# Designing a minibinder for a Marinobacter Hpt domain-containing protein

Target sequence: MHQITSGCGIEVLSERVLQQLARDTSSDALPRLLTVFMGEVKKRVQLIEEAFGNDDEAELREQTHALKSCAGTFGGLRLQESAKRLEEAASSGRAMKTPGLMEDLGKVAERTLIEYAQYQIDLENAS

Starting binder: SRRRERRREAIDRAMNLVRFIVEAYGLSPEVRALVRKIRRIAARGSPDAAPVILRLIRRIVRQ

Backbone model:
């Protein structure tokens, strides 16, 4: 039996978005920008986990909003969707009633970091 | 209008990118000057603001 959870049908990493980002900046700039992105994902996920554990829904909403924004900028579309869902739950006071959203965010963030690290390695080896 | 809304969204996307560029490249005096110019262009919001901002971003990353 195979279950598709949060972000079904949504790619983890959008090459189309990353290729446009390289065009908007430069191909040489992209690896440096990916380092910043992955650091921000790690930092924001830690802050989100802390806010969730402290029942701080205002902070949770702020941090999920920020994560949604940076994920979208870098083509982390599945992470963007998981952050959006947790943000919506926090905005309506329901985040603590749906702990599966927090669990899903953690899993998607871990996978996102793995795929982006591999993409960055591939870019640097091709240069 | 929808055309005006699309132009504003493009400016917003470019300004969001500037934050990551500054984090990656730092704020040398030259970068600081370019960021100030980018901010002025974004605030005016002319029809060609987003393409001009992107050219300035490329100048930052070429340094």
């Amino acid at each position: 039996m195979h279950q598709i959870t949060s972000g079904c049908g949504i790619e983890v990493l959008s090459e189309r978005v990353l290729q446009q980002l390289a065009r908007d900046t430069s191909s040489d700039a992209l690896p440096r920008l990916l380092t910043v992105f992955m650091g921000e994902v790690k930092k924001r996920v830690q802050l989100i986990e802390e806010a969730f554990g402290n029942d701080d829904e205002a902070e949770l909403r702020e941090q999920t909003h920020a994560l949604k924004s940076c994920a979208g900028t870098f083509g982390g579309l599945r992470l963007q969707e998981s952050a959006k869902r947790l943000e919506e739950a926090a905005s309506s006071g329901r985040a603590m009633k749906t702990p599966g959203l927090m669990e899903d965010l953690g899993k998607v963030a871990e996978r996102t970091l793995i795929e982006y690290a591999q993409y960055q390695i591939d870019l640097e080896n091709a240069s | 209008s929808r055309r005006r809304e699309r132009r504003r969204e493009a400016i917003d996307r470019a300004m969001n990118l500037v934050r990551f560029i500054v984090e990656a490249y730092g704020l040398s005096p030259e970068v600081r000057a370019l960021v100030r110019k980018i901010r002025r262009i974004a605030a005016r919001g002319s029809p060609d603001a987003a393409p001009v901002i992107l050219r300035l971003i490329r100048r930052i990353v070429r340094q």

All structures and binding effects here are model predictions, not experimental findings.

## Trial 1: L17Q, F20T, A24G and V61T

Binder L17 rests on target L21 and T25, and F20 on target V36, E40, C70 and F74. Binder A24 hydrogen-bonds through its backbone to target R32, while V61 meets target T25 and A29. Mutating all four improves on the parent, our best design so far: agree or disagree?

Disagree; predicted binding is far worse, with no reliable pose. Losing so much nonpolar surface probably hurts, though no single mutation can be blamed.

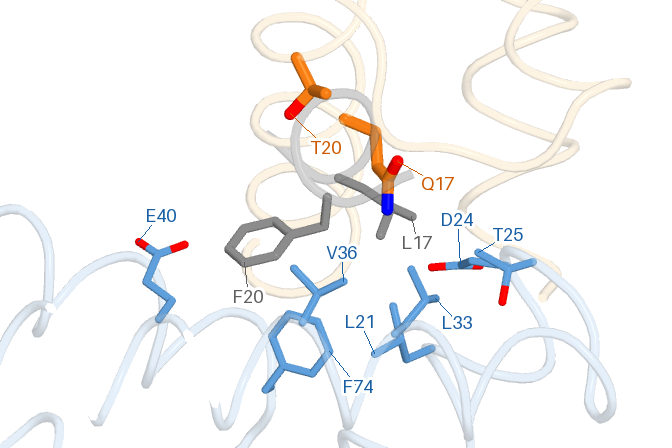
F20T and L17Q overlaid on the parent's pose near target L21, V36 and F74, with old side chains gray, new ones orange and target residues blue. The close-ups each come from a single predicted structure, whose polar contacts are dashed; a bond that most other predictions lack is treated as absent in the text.

## Trial 2: N16I

Binder N16 hydrogen-bonds to target T73. Does N16I bind more tightly?

Yes, the model predicts tighter binding, and this becomes the parent. Isoleucine lies against target S69 and T73, suggesting that covering these small side chains is worth more than the hydrogen bond.

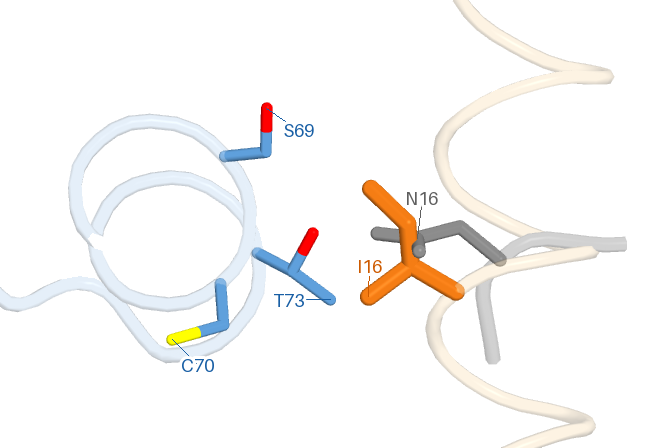
N16I beside target S69, C70 and T73.

## Trial 3: F20A

Binder F20 now contacts target V36, F37, E40, C70 and F74. Is F20A a help, a hindrance, or neither?

Neither, really, by prediction, so the parent stays. Alanine only grazes target L33, V36 and F74, and binder R19 loses its salt bridge to target E40. New contacts may compensate: binder R13 pairs with target D24, and binder L17 reaches target T73.

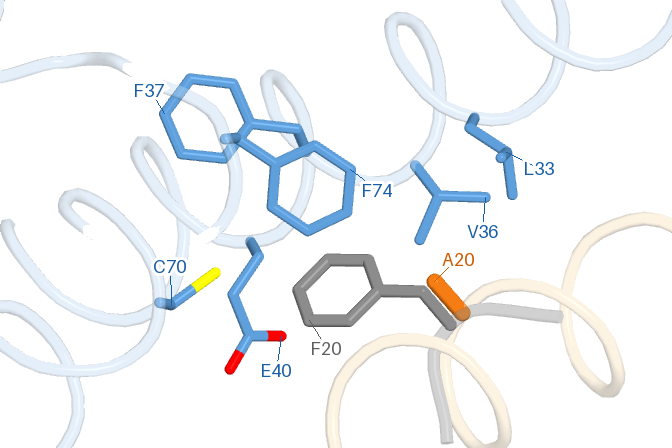
F20A among target L33, V36, F37 and F74.

## Trial 4: I11L

Binder I11, in the first helix, makes no lasting contact with the target. I11L makes a better binder: agree or disagree?

Agree; it is predicted to bind better and is carried forward. Leucine makes no steady contact either, but binder R13 gains a salt bridge to target D24 and binder L17 reaches target T73, while binder V61 leaves target T25. The effect seems indirect, perhaps reflecting leucine's greater preference for helices.

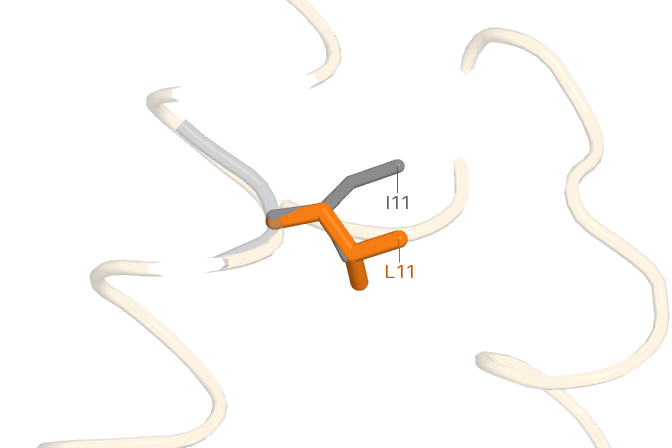
I11L, with no target residue close enough to draw.

## Trial 5: Y25W

Binder Y25 leans on target R32. Does Y25W tighten binding?

No, computed binding is essentially unchanged, and tyrosine stays. Tryptophan adds target A29 and L33, but binder I21 loses L33, so the larger ring may merely trade one contact for another.

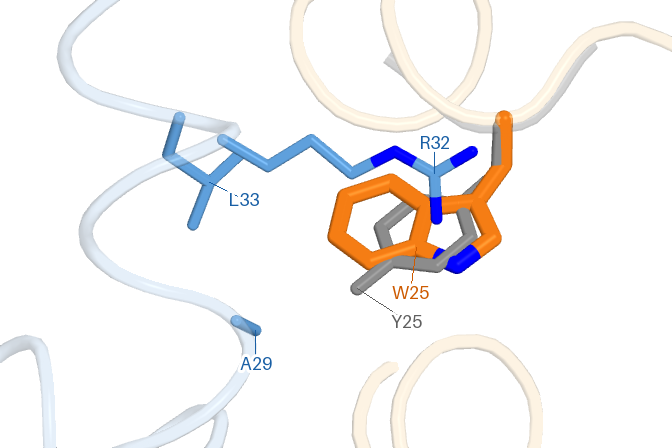
Y25W beside target A29, R32 and L33.

## Trial 6: R13T, F20I, I21R and L54N

Binder R13 and L54 both meet target D24, by salt bridge and by packing. Binder F20 occupies the patch around target F74, and binder I21 touches target L33. What is your verdict on these four mutations?

A large predicted hindrance, leaving no dependable pose. Removing a salt bridge while putting charge beside L33 could explain it, but the effects cannot be separated.

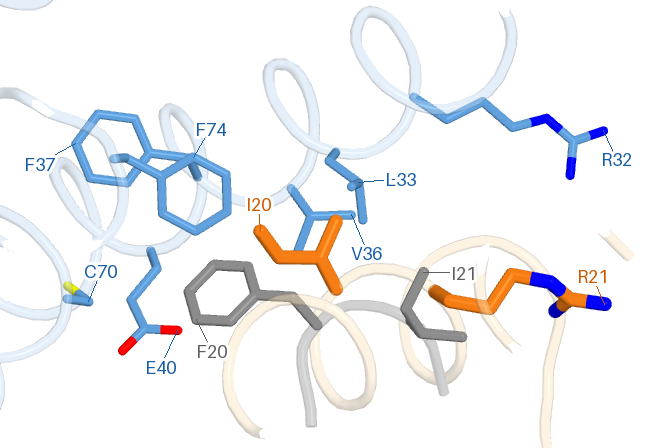
F20I and I21R overlaid on the parent's pose near target L33, V36 and F74.

## Trial 7: F20Q

The ring of binder F20 lies among target V36, F37, E40, C70 and F74. Would you agree that F20Q improves on it?

The model disagrees: binding is far worse. Glutamine keeps target V36 and F74 and hydrogen-bonds to E40. Since alanine is tolerated, the likely cost is burying a polar amide in a mostly nonpolar patch, more than losing the ring.

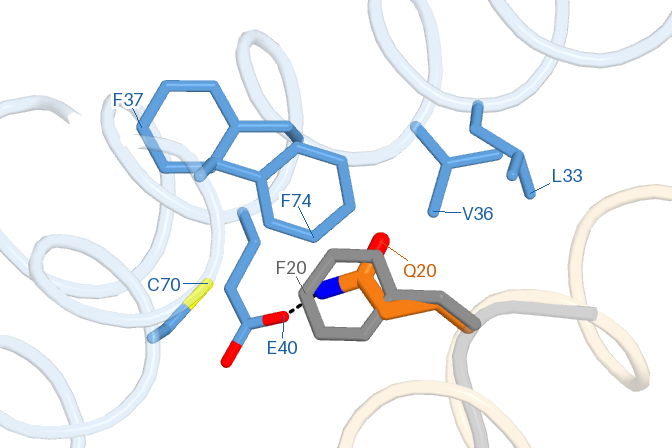
F20Q near target V36, E40 and F74.

## Trial 8: F20E

Binder F20 still holds that patch, with target E40 alongside. Does F20E bind more tightly than the parent?

No; predicted binding is far weaker. Glutamate touches target F74 but sits close to the like charge of E40, and binder I21 loses target L33. Repulsion probably adds to the cost of shielding a charge from water.

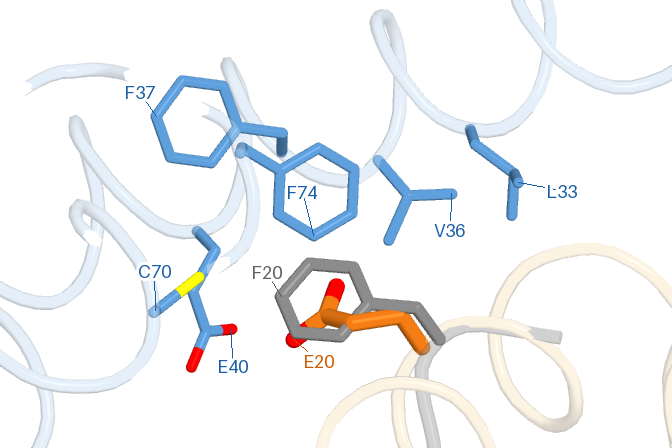
F20E near target E40 and F74.

## Trial 9: A24K

Binder A24 just brushes target R32, L33 and V36. Will A24K help, hinder, or do neither?

It hinders greatly in the prediction, and no convincing pose emerges. A long, positive side chain plausibly crowds this spot and repels target R32.

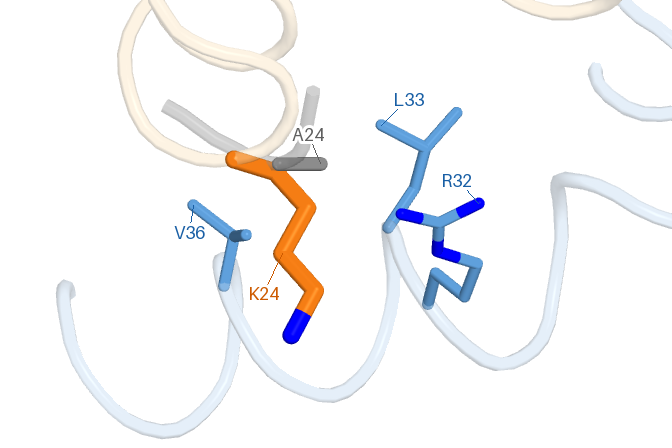
A24K with target R32, L33 and V36.

## Trial 10: L17A

Binder L17 nestles against target L21 and T73. L17A is the better binder: agree or disagree?

Disagree; it is expected to bind worse. Alanine scarcely reaches target L21 and T25, and binder R13 loses its salt bridge to target D24. Binder I21 and V61 pick up target T25 and S26, respectively, which apparently cannot replace leucine's nonpolar bulk.

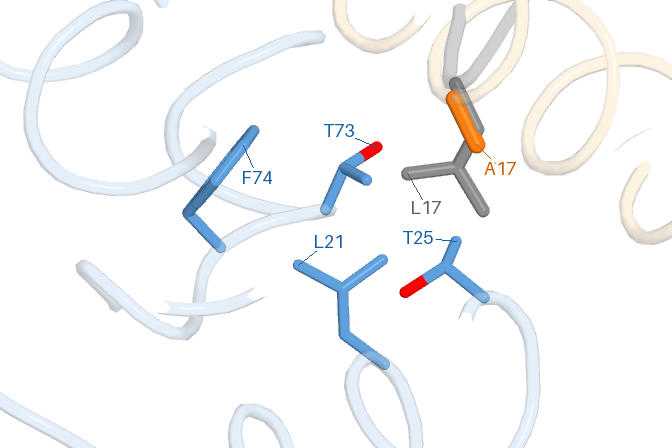
L17A near target L21, T25 and T73.

## Trial 11: A24G

Binder A24 makes only glancing contact with target R32, L33 and V36. Is binding tighter with A24G?

No, it is predicted to be about the same, so alanine remains. Glycine's backbone hydrogen-bonds to target R32, while binder L17 gains target F74 and binder V61 regains target T25. The methyl group seems dispensable.

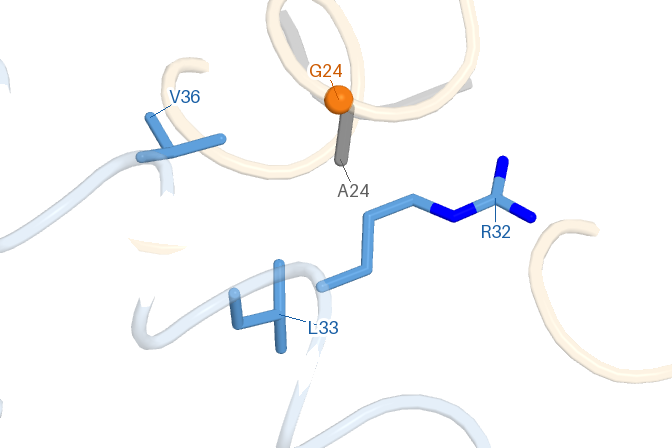
A24G with target R32, L33 and V36.

## Trial 12: L17W, F20L, E23A and R58N

Binder L17 contacts target L21 and T73, F20 covers the target's F74 patch, and E23 touches target V36. From the third helix, binder R58 lies on target D24 and T25, hydrogen-bonding to the D24 backbone. How would you judge this set?

A severe hindrance, as modelled, with no trustworthy pose. Tryptophan may be too large for its site, and the other three side chains all shrink, but the cause is unresolved.

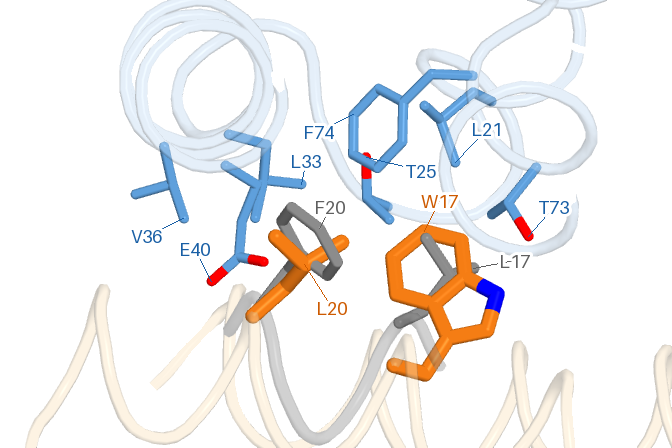
F20L and L17W near target L21, V36, T73 and F74.

## Trial 13: A24L

Binder A24 only skims target R32, L33 and V36. Do you agree that A24L beats the parent?

The prediction says otherwise: it binds worse. Leucine packs against all three, so the contacts alone do not explain the decline. Its branched bulk may fit poorly.

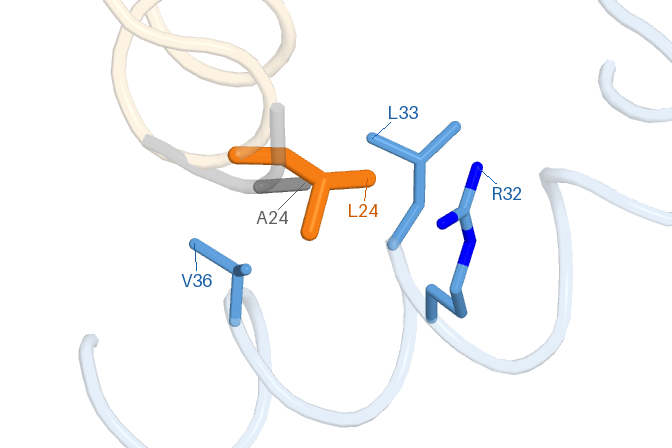
A24L against target R32, L33 and V36.

## Trial 14: I16M, L17K, F20L and E23K

Binder I16 covers target S69 and T73, and binder L17 meets target L21 and T73. Binder F20 sits in the target's F74 patch, with binder E23 on target V36. Do these mutations strengthen binding?

No; computed binding is much weaker. Methionine adds target C70, but leucine retains only target V36 and F74. Binder K17 and K23 form salt bridges to target D24 and E40, while binder R13 and R19 lose theirs. The lysines may simply displace existing partners, with K23 also approaching the like charge of target K43.

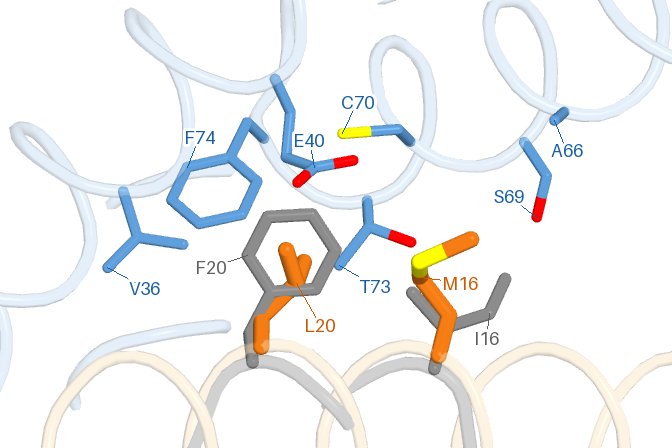
F20L and I16M near target V36, S69, C70, T73 and F74.

## Trial 15: L17I, I21V, A24E and Y25K

Binder L17 rests on target L21 and T73, and binder I21 on target L33. Binder A24 and Y25 both adjoin target R32. Is this combination a help, a hindrance, or neither?

A predicted help, and all four mutations enter the parent. Binder I17 and V21 preserve the old contacts. Binder E24 packs against target R32 and V36 and forms a salt bridge with R32, although binder K25 puts a like charge nearby. That bridge is a plausible source of the gain, but it is not tested alone.

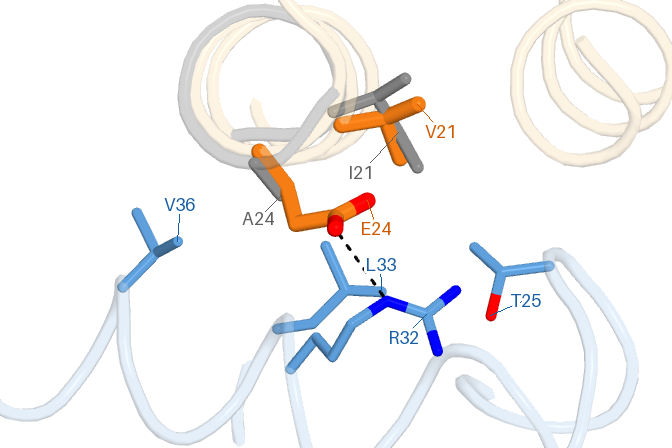
A24E and I21V near target R32, L33 and V36.

## Trial 16: R19L, V21A, E23D and L54D

Binder R19 pairs with target E40, close to target R44. Binder V21, E23 and L54 touch target L33, V36 and D24, respectively. Mutating all four gives a better binder: agree or disagree?

Disagree; predicted binding is far worse, with no settled pose, so the parent stands. The lost salt bridge, reduced packing and an aspartate facing target D24 could each contribute.

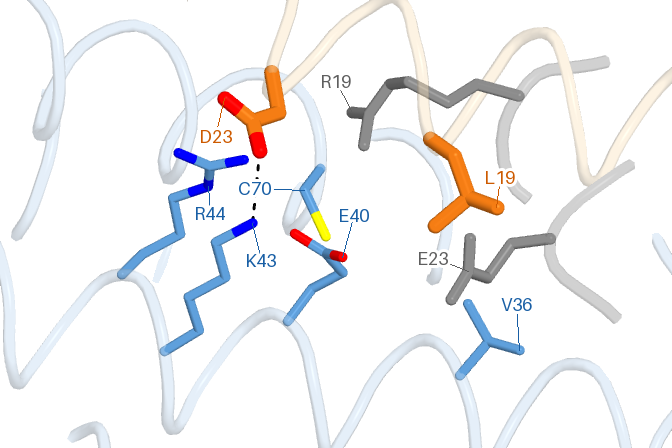
R19L and E23D near target V36, E40 and R44.

## What this target wants

The best design carries I11L, N16I, L17I, I21V, A24E and Y25K. It has a confidently modelled interface and is predicted to bind far better than the start.

Final binder: SRRRERRREALDRAMIIVRFVVEEKGLSPEVRALVRKIRRIAARGSPDAAPVILRLIRRIVRQ

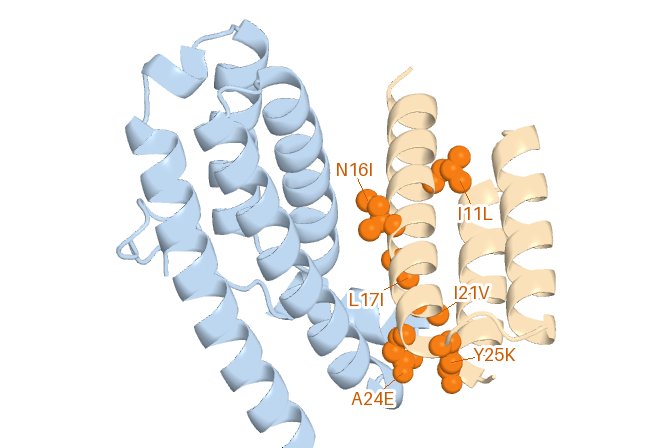
The final complex, with the target pale blue, the binder pale orange and side chains that differ from the start as orange spheres.

The predictions favor a nonpolar face on the binder's first helix: isoleucine at 16 over target S69, C70 and T73, leucine or isoleucine at 17 against target L21, and isoleucine or valine at 21 against target L33. Binder position 20 suits phenylalanine in the patch around target V36, F37 and F74, though alanine is tolerated. Away from the interface, leucine is preferred to isoleucine at binder position 11.

Around this face, the best model pairs binder R13, R19 and E24 with target D24, E40 and R32, respectively, though none of these bridges is tested in isolation. The third helix adds binder L54 and R58 against target D24, and V61 against target T25.

On the binder, the predictions argue against glutamine or glutamate at 20, alanine at 17, and lysine or leucine at 24. Extra contacts alone do not ensure better predicted binding; the side chain's size and polarity must also suit the site.